# Side-chain replacements in a minibinder against a bacterial branched-chain amino acid aminotransferase

Target sequence: MFALLPIPNASEGRLALMTQQTTFSLEPNPNALDAATREALMRDPAFGRVFTDHMVTITWREGQGWQDAKVTARKPFSIDPACSVLHYGQEIFEGMKAYRGADGAVTLFRPLENARRFQASAKRMAMPALPESLFLEAIEQLVRVDQAWVPHGSGSLYLRPFMFANEVFLGIKPAFLASSRPPSLFSA

Starting binder: EPLYSEEESRRFLKQYFPEVISDGDEFDEDFLARVRARSGVLMEPVARDEQGRRLFRLTLVPPQ

Here is the predicted structure of the unmutated complex.
């Protein structure tokens, strides 16, 4: 069960400013693992690092704001060698978990705290703050599509929100991945 | 922007939202509305292929 706080919306009477509604384009993974293979991997994580089938990306561009929210098959990024993250380490990340309760429902533990900490981290790194609603929506859409990866019992699905400067002075790219266990710090 | 055939969309729904689709379901407006309401998958027929078959844009919206 995740806790939703009432959204403080000074424009409750201005429906056009209910910009908390976001659509994510969907590009399904055509090569998703079947249930037997997925369950075998979840039982033996020592076989290798296990990621789920999808990821979320969103792009911020100066002058345009947040755009291009998508759920796609997990895939590598194509980045320019001059992008600032490779030269100045301009990136942030978070870590949170999804759990399956006894009733089979998938829950997030205090996701708003992660969203707010992500914003504080962005400010410290001179990157734009991702709105809390968009952070929560991204996590929820990823988990909804990939919920078969949330183990029953005492296990959890690890979620890695992160954001990096991916163009010289022009773009910032938040992304969300899910995996059976935390990515190593080497990925930084 | 990628578009998806009915067959591709059916395969996706069976894989990731099996509770909203059965083998005999037709992709009529009632079915598409039910999928959106239960799963949050919005399927918009926005084009047709060379055989006149519908191609869908897929998006995720909050479910009801």
């Amino acid at each position: 069960m995740f806790a939703l706080l009432p959204i403080p919306n000074a424009s409750e009477g201005r429906l056009a400013l209910m910009t908390q509604q976001t659509t994510f384009s969907l590009e399904p993974n055509p090569n998703a693992l079947d249930a037997a293979t997925r369950e075998a991997l979840m039982r033996d994580p020592a076989f290798g690092r296990v990621f789920t089938d999808h990821m979320v990306t969103i792009t911020w561009r100066e002058g345009q704001g947040w755009q291009d929210a998508k759920v796609t098959a997990r895939k590598p990024f194509s980045i320019d060698p001059a992008c600032s993250v490779l030269h100045y380490g301009q990136e942030i990340f978070e870590g949170m978990k999804a759990y399956r309760g006894a009733d089979g429902a998938v829950t997030l533990f205090r996701p708003l705290e992660n969203a707010r900490r992500f914003q504080a981290s962005a400010k410290r790194m001179a990157m734009p703050a991702l709105p809390e609603s968009l952070f929560l929506e991204a996590i929820e859409q990823l988990v909804r599509v990939d919920q078969a990866w949330v183990p029953h019992g005492s296990g959890s699905l690890y979620l890695r929100p992160f954001m990096f400067a991916n163009e010289v002075f022009l773009g910032i790219k938040p992304a969300f991945l899910a995996s059976s266990r935390p990515p190593s710090l080497f990925s930084a | 922007e990628p578009l998806y055939s009915e067959e591709e969309s059916r395969r996706f729904l069976k894989q990731y939202f099996p509770e909203v689709i059965s083998d005999g379901d037709e992709f009529d407006e009632d079915f598409l509305a039910r999928v959106r309401a239960r799963s949050g998958v919005l399927m918009e027929p926005v084009a047709r292929d060379e055989q006149g078959r519908r191609l869908f844009r897929l998006t995720l919206v909050p479910p009801q």

All structures and outcomes described here were computed, and none was measured.

## The C-terminal segment and the end of the first helix

Pro62Arg rendered the binder more potent in predicted binding and became the working design. In this loop, proline had grazed target Thr22 and Gln141, whereas arginine grazed Glu137 and Gln141. A positive charge may suit this acidic neighborhood, or removing proline may have freed the backbone, but such light contacts did not settle the cause.

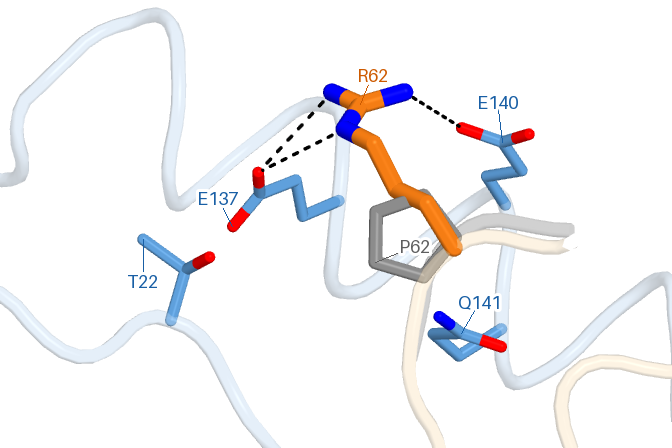
Pro62Arg near target Thr22, Glu137, Glu140 and Gln141, with the old side chain in gray, the new one in orange and target residues in blue. Only one of the repeated predictions is pictured each time, with dashes for its possible hydrogen bonds; only those that persist from model to model count as bonds in the text.

Tyr16Phe + Phe17Arg strongly disfavored complex formation in the prediction, and no reliable binding arrangement emerged. Binder Tyr16, in the first helix, had rested against target Ala32, Asp53, His54 and Val145 and hydrogen-bonded to Asp53. Phe17, in the following loop, had lain against target Arg144 and Val145. The pair removed a hydroxyl and exchanged a nonpolar ring for a positive charge, and these effects could not be separated.

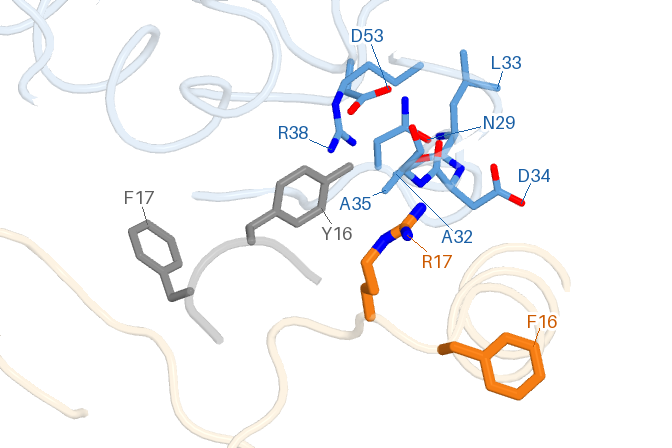
Tyr16Phe + Phe17Arg laid onto the earlier design's pose, near target Ala32, Leu33, Arg38 and Asp53.

Introduced into the working design, Leu58Ala + Arg62Ser gave a computed affinity that was essentially conserved, and the pair was not kept. In the binder's second strand, Ala58 retained the backbone hydrogen bonding and packing with target Leu26 but lost Pro28, which binder Tyr16 now touched. Ser62 only brushed target Gln141, suggesting that the earlier gain did not require arginine's charge.

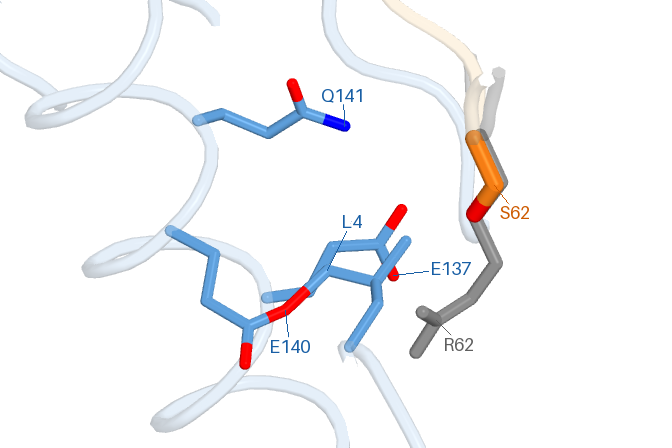
Arg62Ser near target Glu137, Glu140 and Gln141.

The modelled grip of the Tyr16Ala + Phe17Arg variant loosened sharply, again leaving no dependable placement on the target. Phe17Arg was common to both variants that lost their placement, which made it the likelier cause. It would put a positive charge beside target Arg144 and take nonpolar cover from Val145, although it was never tested alone.

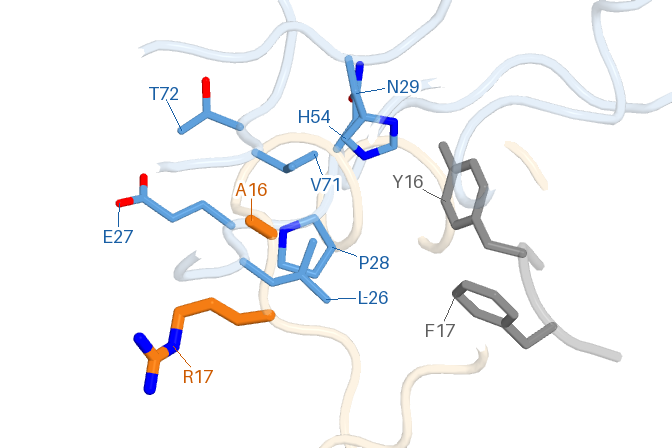
Tyr16Ala + Phe17Arg laid onto the earlier design's pose, near target Leu26, Pro28, His54 and Val71.

Glu1Leu + Leu58Asn was expected to leave binding much as it was and was set aside. The binder's first residue lost a marginal contact with target Ser25. Asn58 gave up packing on target Leu26 and Pro28 but stayed hydrogen-bonded to Leu26 through the backbone, while binder Tyr16 gained Pro28 and lost Val145. As with alanine, position 58 appeared to contribute mainly through strand pairing.

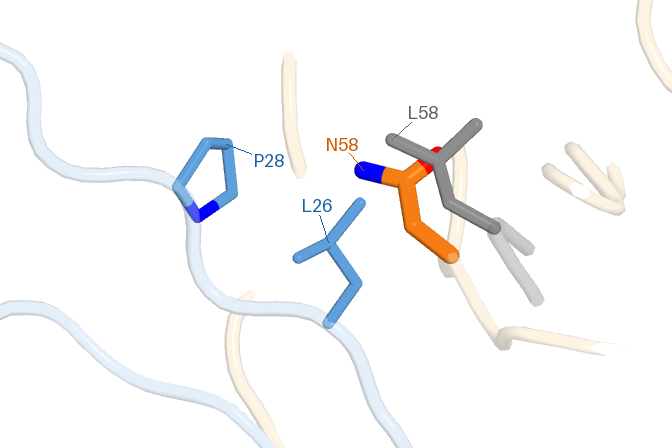
Leu58Asn beside target Leu26 and Pro28.

## Surface charges and the region around target Val145

Lys14Glu + Gln51Glu made the binder less potent in the calculation and was dropped. Neither position, in the first helix and a loop respectively, touched the target consistently before or after. Binder Tyr4 and Thr59 even gained packing on target Glu27 and Phe24, so the contacts did not explain the loss. The added negative charge may have been unfavorable.

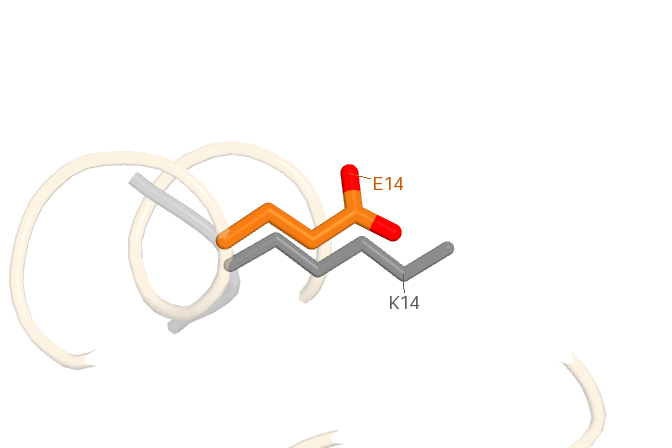
Lys14Glu, with no target residue close enough to be drawn.

Pro63Arg was predicted to disfavor complex formation. Proline, near the binder's C terminus, had packed against target Arg144. Arginine kept that contact but brought like charges together, so repulsion or the loss of proline's rigidity could account for the result. Pro63 was retained.

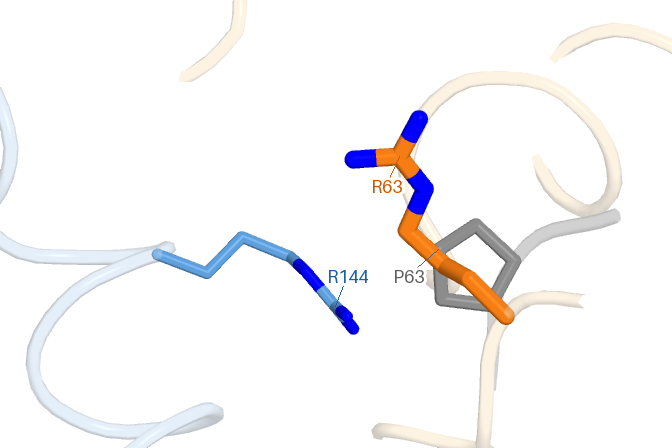
Pro63Arg beside target Arg144.

Once introduced, Gln15Thr + Tyr16Met gave an improved predicted affinity, and this variant became the working design. Thr15 rested on target Ala32, as glutamine had. Met16 packed on target His54 and Asp146, giving up tyrosine's other contacts, including the hydrogen bond to Asp53. Binder Tyr4 also gained packing on target Glu27, and Phe12 on Val145. Flexible methionine may have let the helix settle more closely, though neither replacement could be credited alone. The tyrosine hydrogen bond was evidently dispensable in this setting.

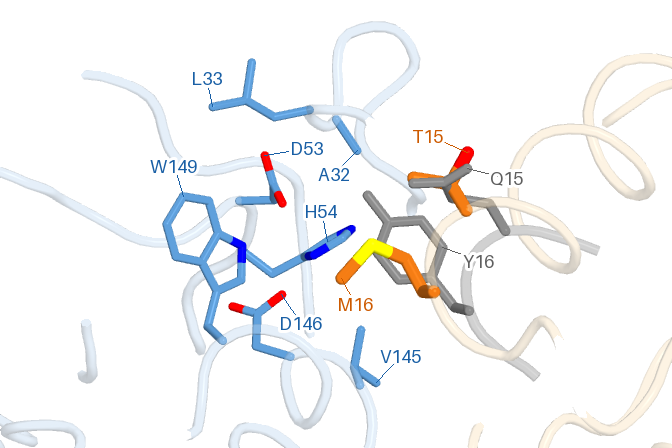
Gln15Thr + Tyr16Met near target Ala32, Asp53, His54, Val145 and Asp146.

The computed grip of the Leu60Gln variant on the target loosened greatly. From the binder's second strand, leucine had packed among target Phe24, Leu26, Val71, Gln141 and Val145. Glutamine preserved the backbone pairing with Phe24 and added hydrogen bonds to Gln141, but lost packing on Phe24 and Val145. The new bonds probably could not repay the cost of burying an amide in a largely hydrophobic pocket, and leucine stayed.

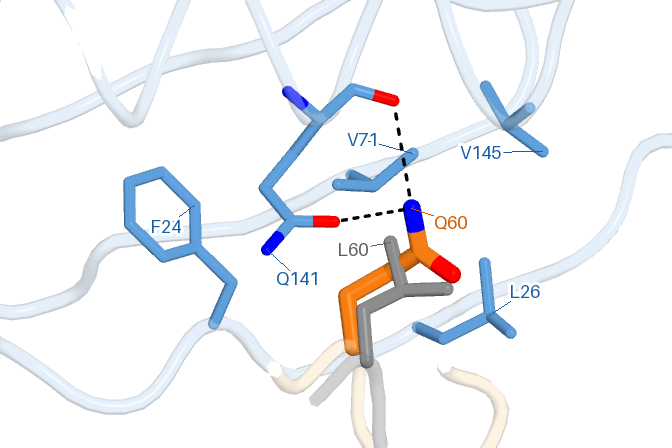
Leu60Gln among target Phe24, Leu26, Val71, Gln141 and Val145.

## The helices and the N-terminal loop

Leu32Phe was expected to leave binding about the same and was not adopted. This position in the binder's second helix had no persistent target contact with either side chain. The accompanying loss of packing between binder Tyr4 and target Glu27 had no evident cost.

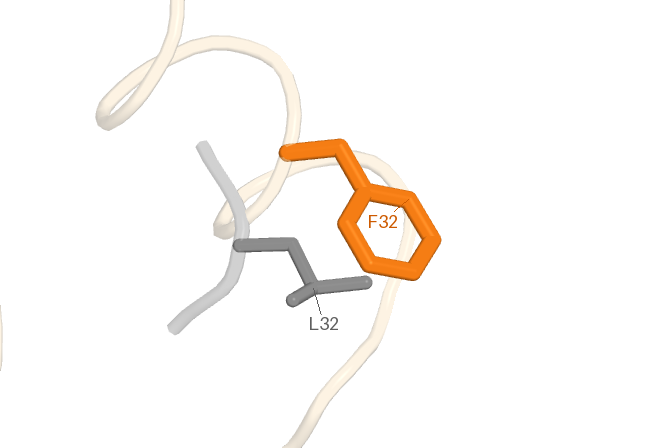
Leu32Phe, with no target residue within drawing range.

Glu1Asp + Arg11Trp rendered the binder far less potent by prediction. Asp1 lost the faint contact with target Ser25, while Trp11, in the first helix, packed on target Pro30, which arginine had only skimmed. Meanwhile binder Tyr4, Phe12 and Thr15 lost their packing on target Glu27, Val145 and Ala32, respectively. Because position 1 had tolerated leucine, the bulky indole was the more plausible cause, perhaps by displacing the helix. The pair was discarded.

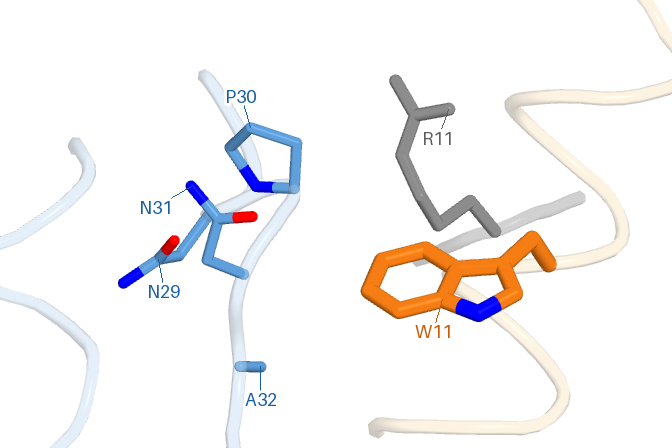
Arg11Trp near target Asn29, Pro30, Asn31 and Ala32.

Pro2His strongly disfavored the modelled complex and was not kept. Both residues packed on target Glu27, so the contacts offered no explanation. Proline may have held the binder's N-terminal loop in a useful shape.

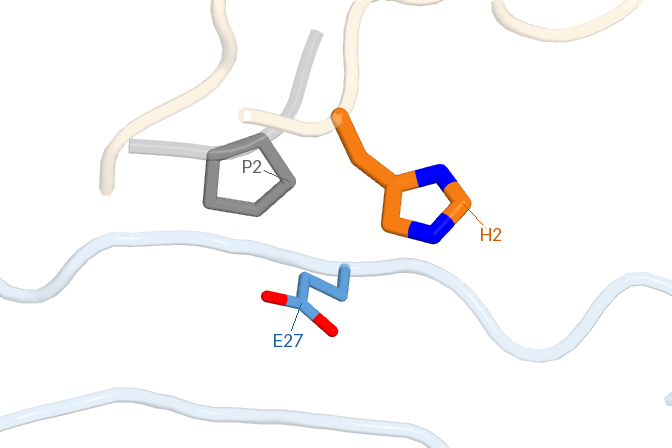
Pro2His beside target Glu27.

Placed in the first helix, Glu7Ala gave a computed affinity that was largely conserved. Neither side chain engaged the target steadily, and the working design remained as it was.

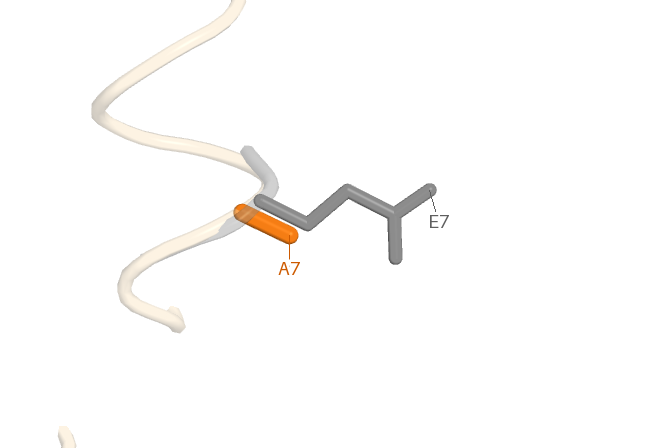
Glu7Ala, with no target residue near enough to be shown.

## The region around target Arg144

The predicted grip of the Ser9Ile + Ser39Ala variant tightened, and both replacements entered the working design. Position 9, in the first helix, made no lasting target contact in either form. In the second helix, Ser39 had only grazed target Arg144, whereas the backbone of Ala39 hydrogen-bonded to it. Binder Thr59 lost packing on target Thr23 and Ser25. Both new residues favor helices more than serine does and may have steadied the fold, but their contributions were not separated.

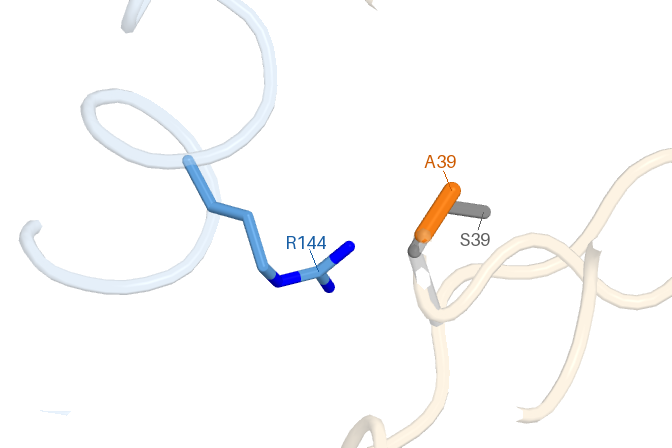
Ser39Ala beside target Arg144.

Arg62His was expected to leave binding nearly as it was, and arginine was retained. In the working design, binder Arg62 by then formed a salt bridge with target Glu140, which histidine exchanged for a hydrogen bond to Glu137. Together with the serine variant, this suggested that several polar residues could serve here.

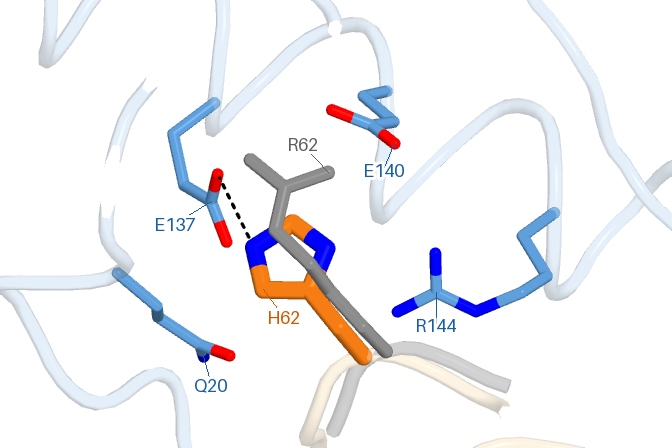
Arg62His near target Gln20, Glu137, Glu140 and Arg144.

Val61Arg rendered the binder neither more nor less potent in the model and was not carried forward. This loop position hydrogen-bonded to target Arg144 through its backbone in both forms, which probably explained its tolerance of a very different side chain. Binder Thr59 regained packing on target Thr23 without apparent benefit.

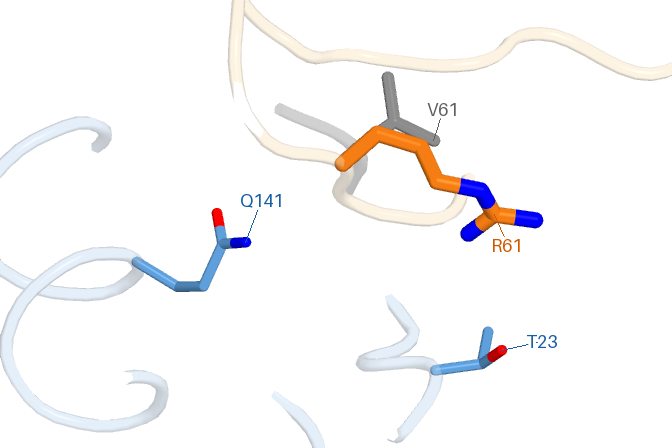
Val61Arg near target Thr23 and Gln141.

Thr15Asp + Pro63Leu was predicted to disfavor complex formation and was dropped. Threonine's packing on target Ala32 gave way to aspartate's glancing contacts with Ala32, Arg38 and Ala148. Leu63 still packed on target Arg144. Poorer packing at position 15 or loss of the proline, as in Pro63Arg, could have been responsible.

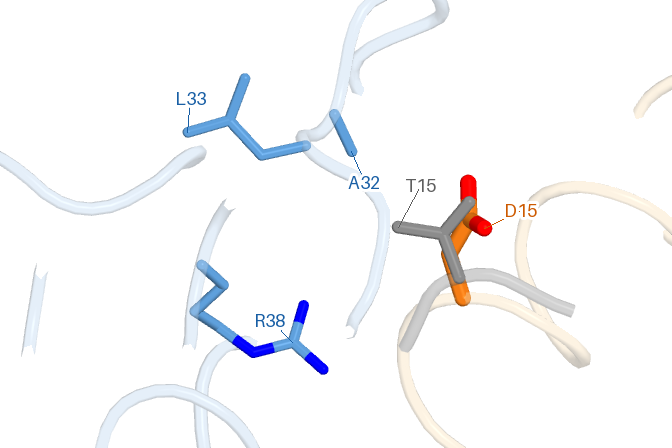
Thr15Asp near target Ala32, Leu33 and Arg38.

Introduced together, Ala39Asp + Leu60Gly gave a severely compromised predicted affinity and were not kept. Asp39 lost the backbone hydrogen bond to target Arg144 and only brushed it, despite their opposite charges. Gly60 still paired with target Phe24 and gained a backbone hydrogen bond to Gln141, but all of leucine's packing disappeared. Given the Leu60Gln result, the emptied pocket was a plausible cause, although Asp39 may have contributed.

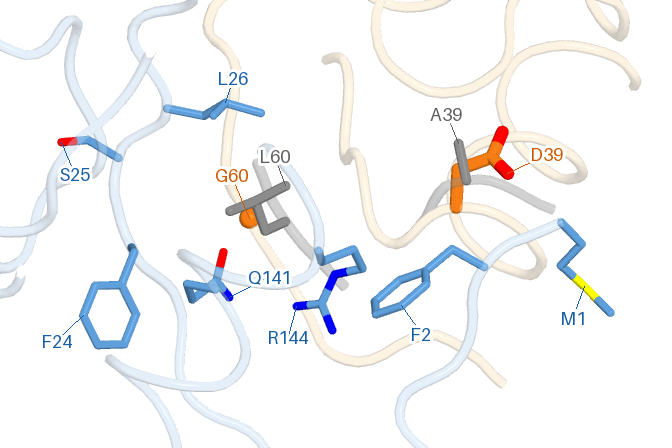
Ala39Asp + Leu60Gly near target Phe24, Leu26, Gln141 and Arg144.

## The interface as a whole

The best design carried Ser9Ile, Gln15Thr, Tyr16Met, Ser39Ala and Pro62Arg. Its interface was modelled with confidence, and its predicted binding was far better than that of the starting binder.

Final binder: EPLYSEEEIRRFLKTMFPEVISDGDEFDEDFLARVRARAGVLMEPVARDEQGRRLFRLTLVRPQ

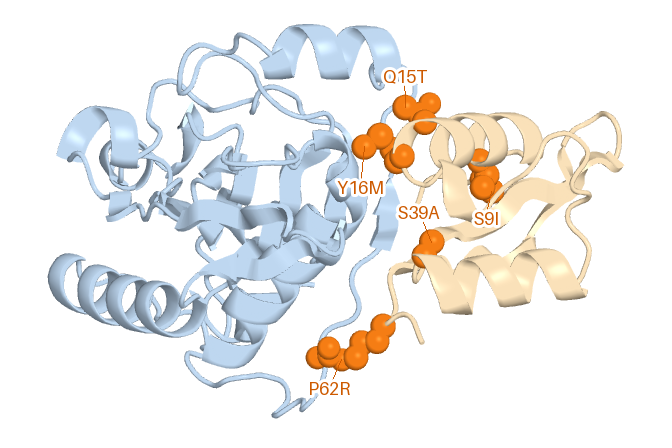
The final complex, with the target in pale blue, the binder in pale orange and side chains that differ from the start as orange spheres.

The predictions favored a binder strand paired with target Phe24 and Leu26 through the backbones of positions 60 and 58. Position 58 tolerated smaller or polar side chains, whereas position 60 called for a hydrophobic one such as leucine to fill the pocket lined by target Phe24, Leu26, Val71 and Val145. Binder Phe12 and Phe17 added nonpolar cover over Val145, and Thr15 with Met16 was the preferred combination against target Ala32, His54 and Asp146.

Target Arg144 was best met by backbone hydrogen bonds from binder positions 39 and 61 and by uncharged packing from Phe17 and Pro63. Position 62 accepted several polar residues, and proline was favored at position 2, against target Glu27.

The predictions argued against glutamine at position 60, histidine at 2 and arginine at 63. Less certainly, because they were tested only in pairs, they also argued against arginine at 17, tryptophan at 11, glycine at 60 and added acidic residues at 14, 15, 39 and 51.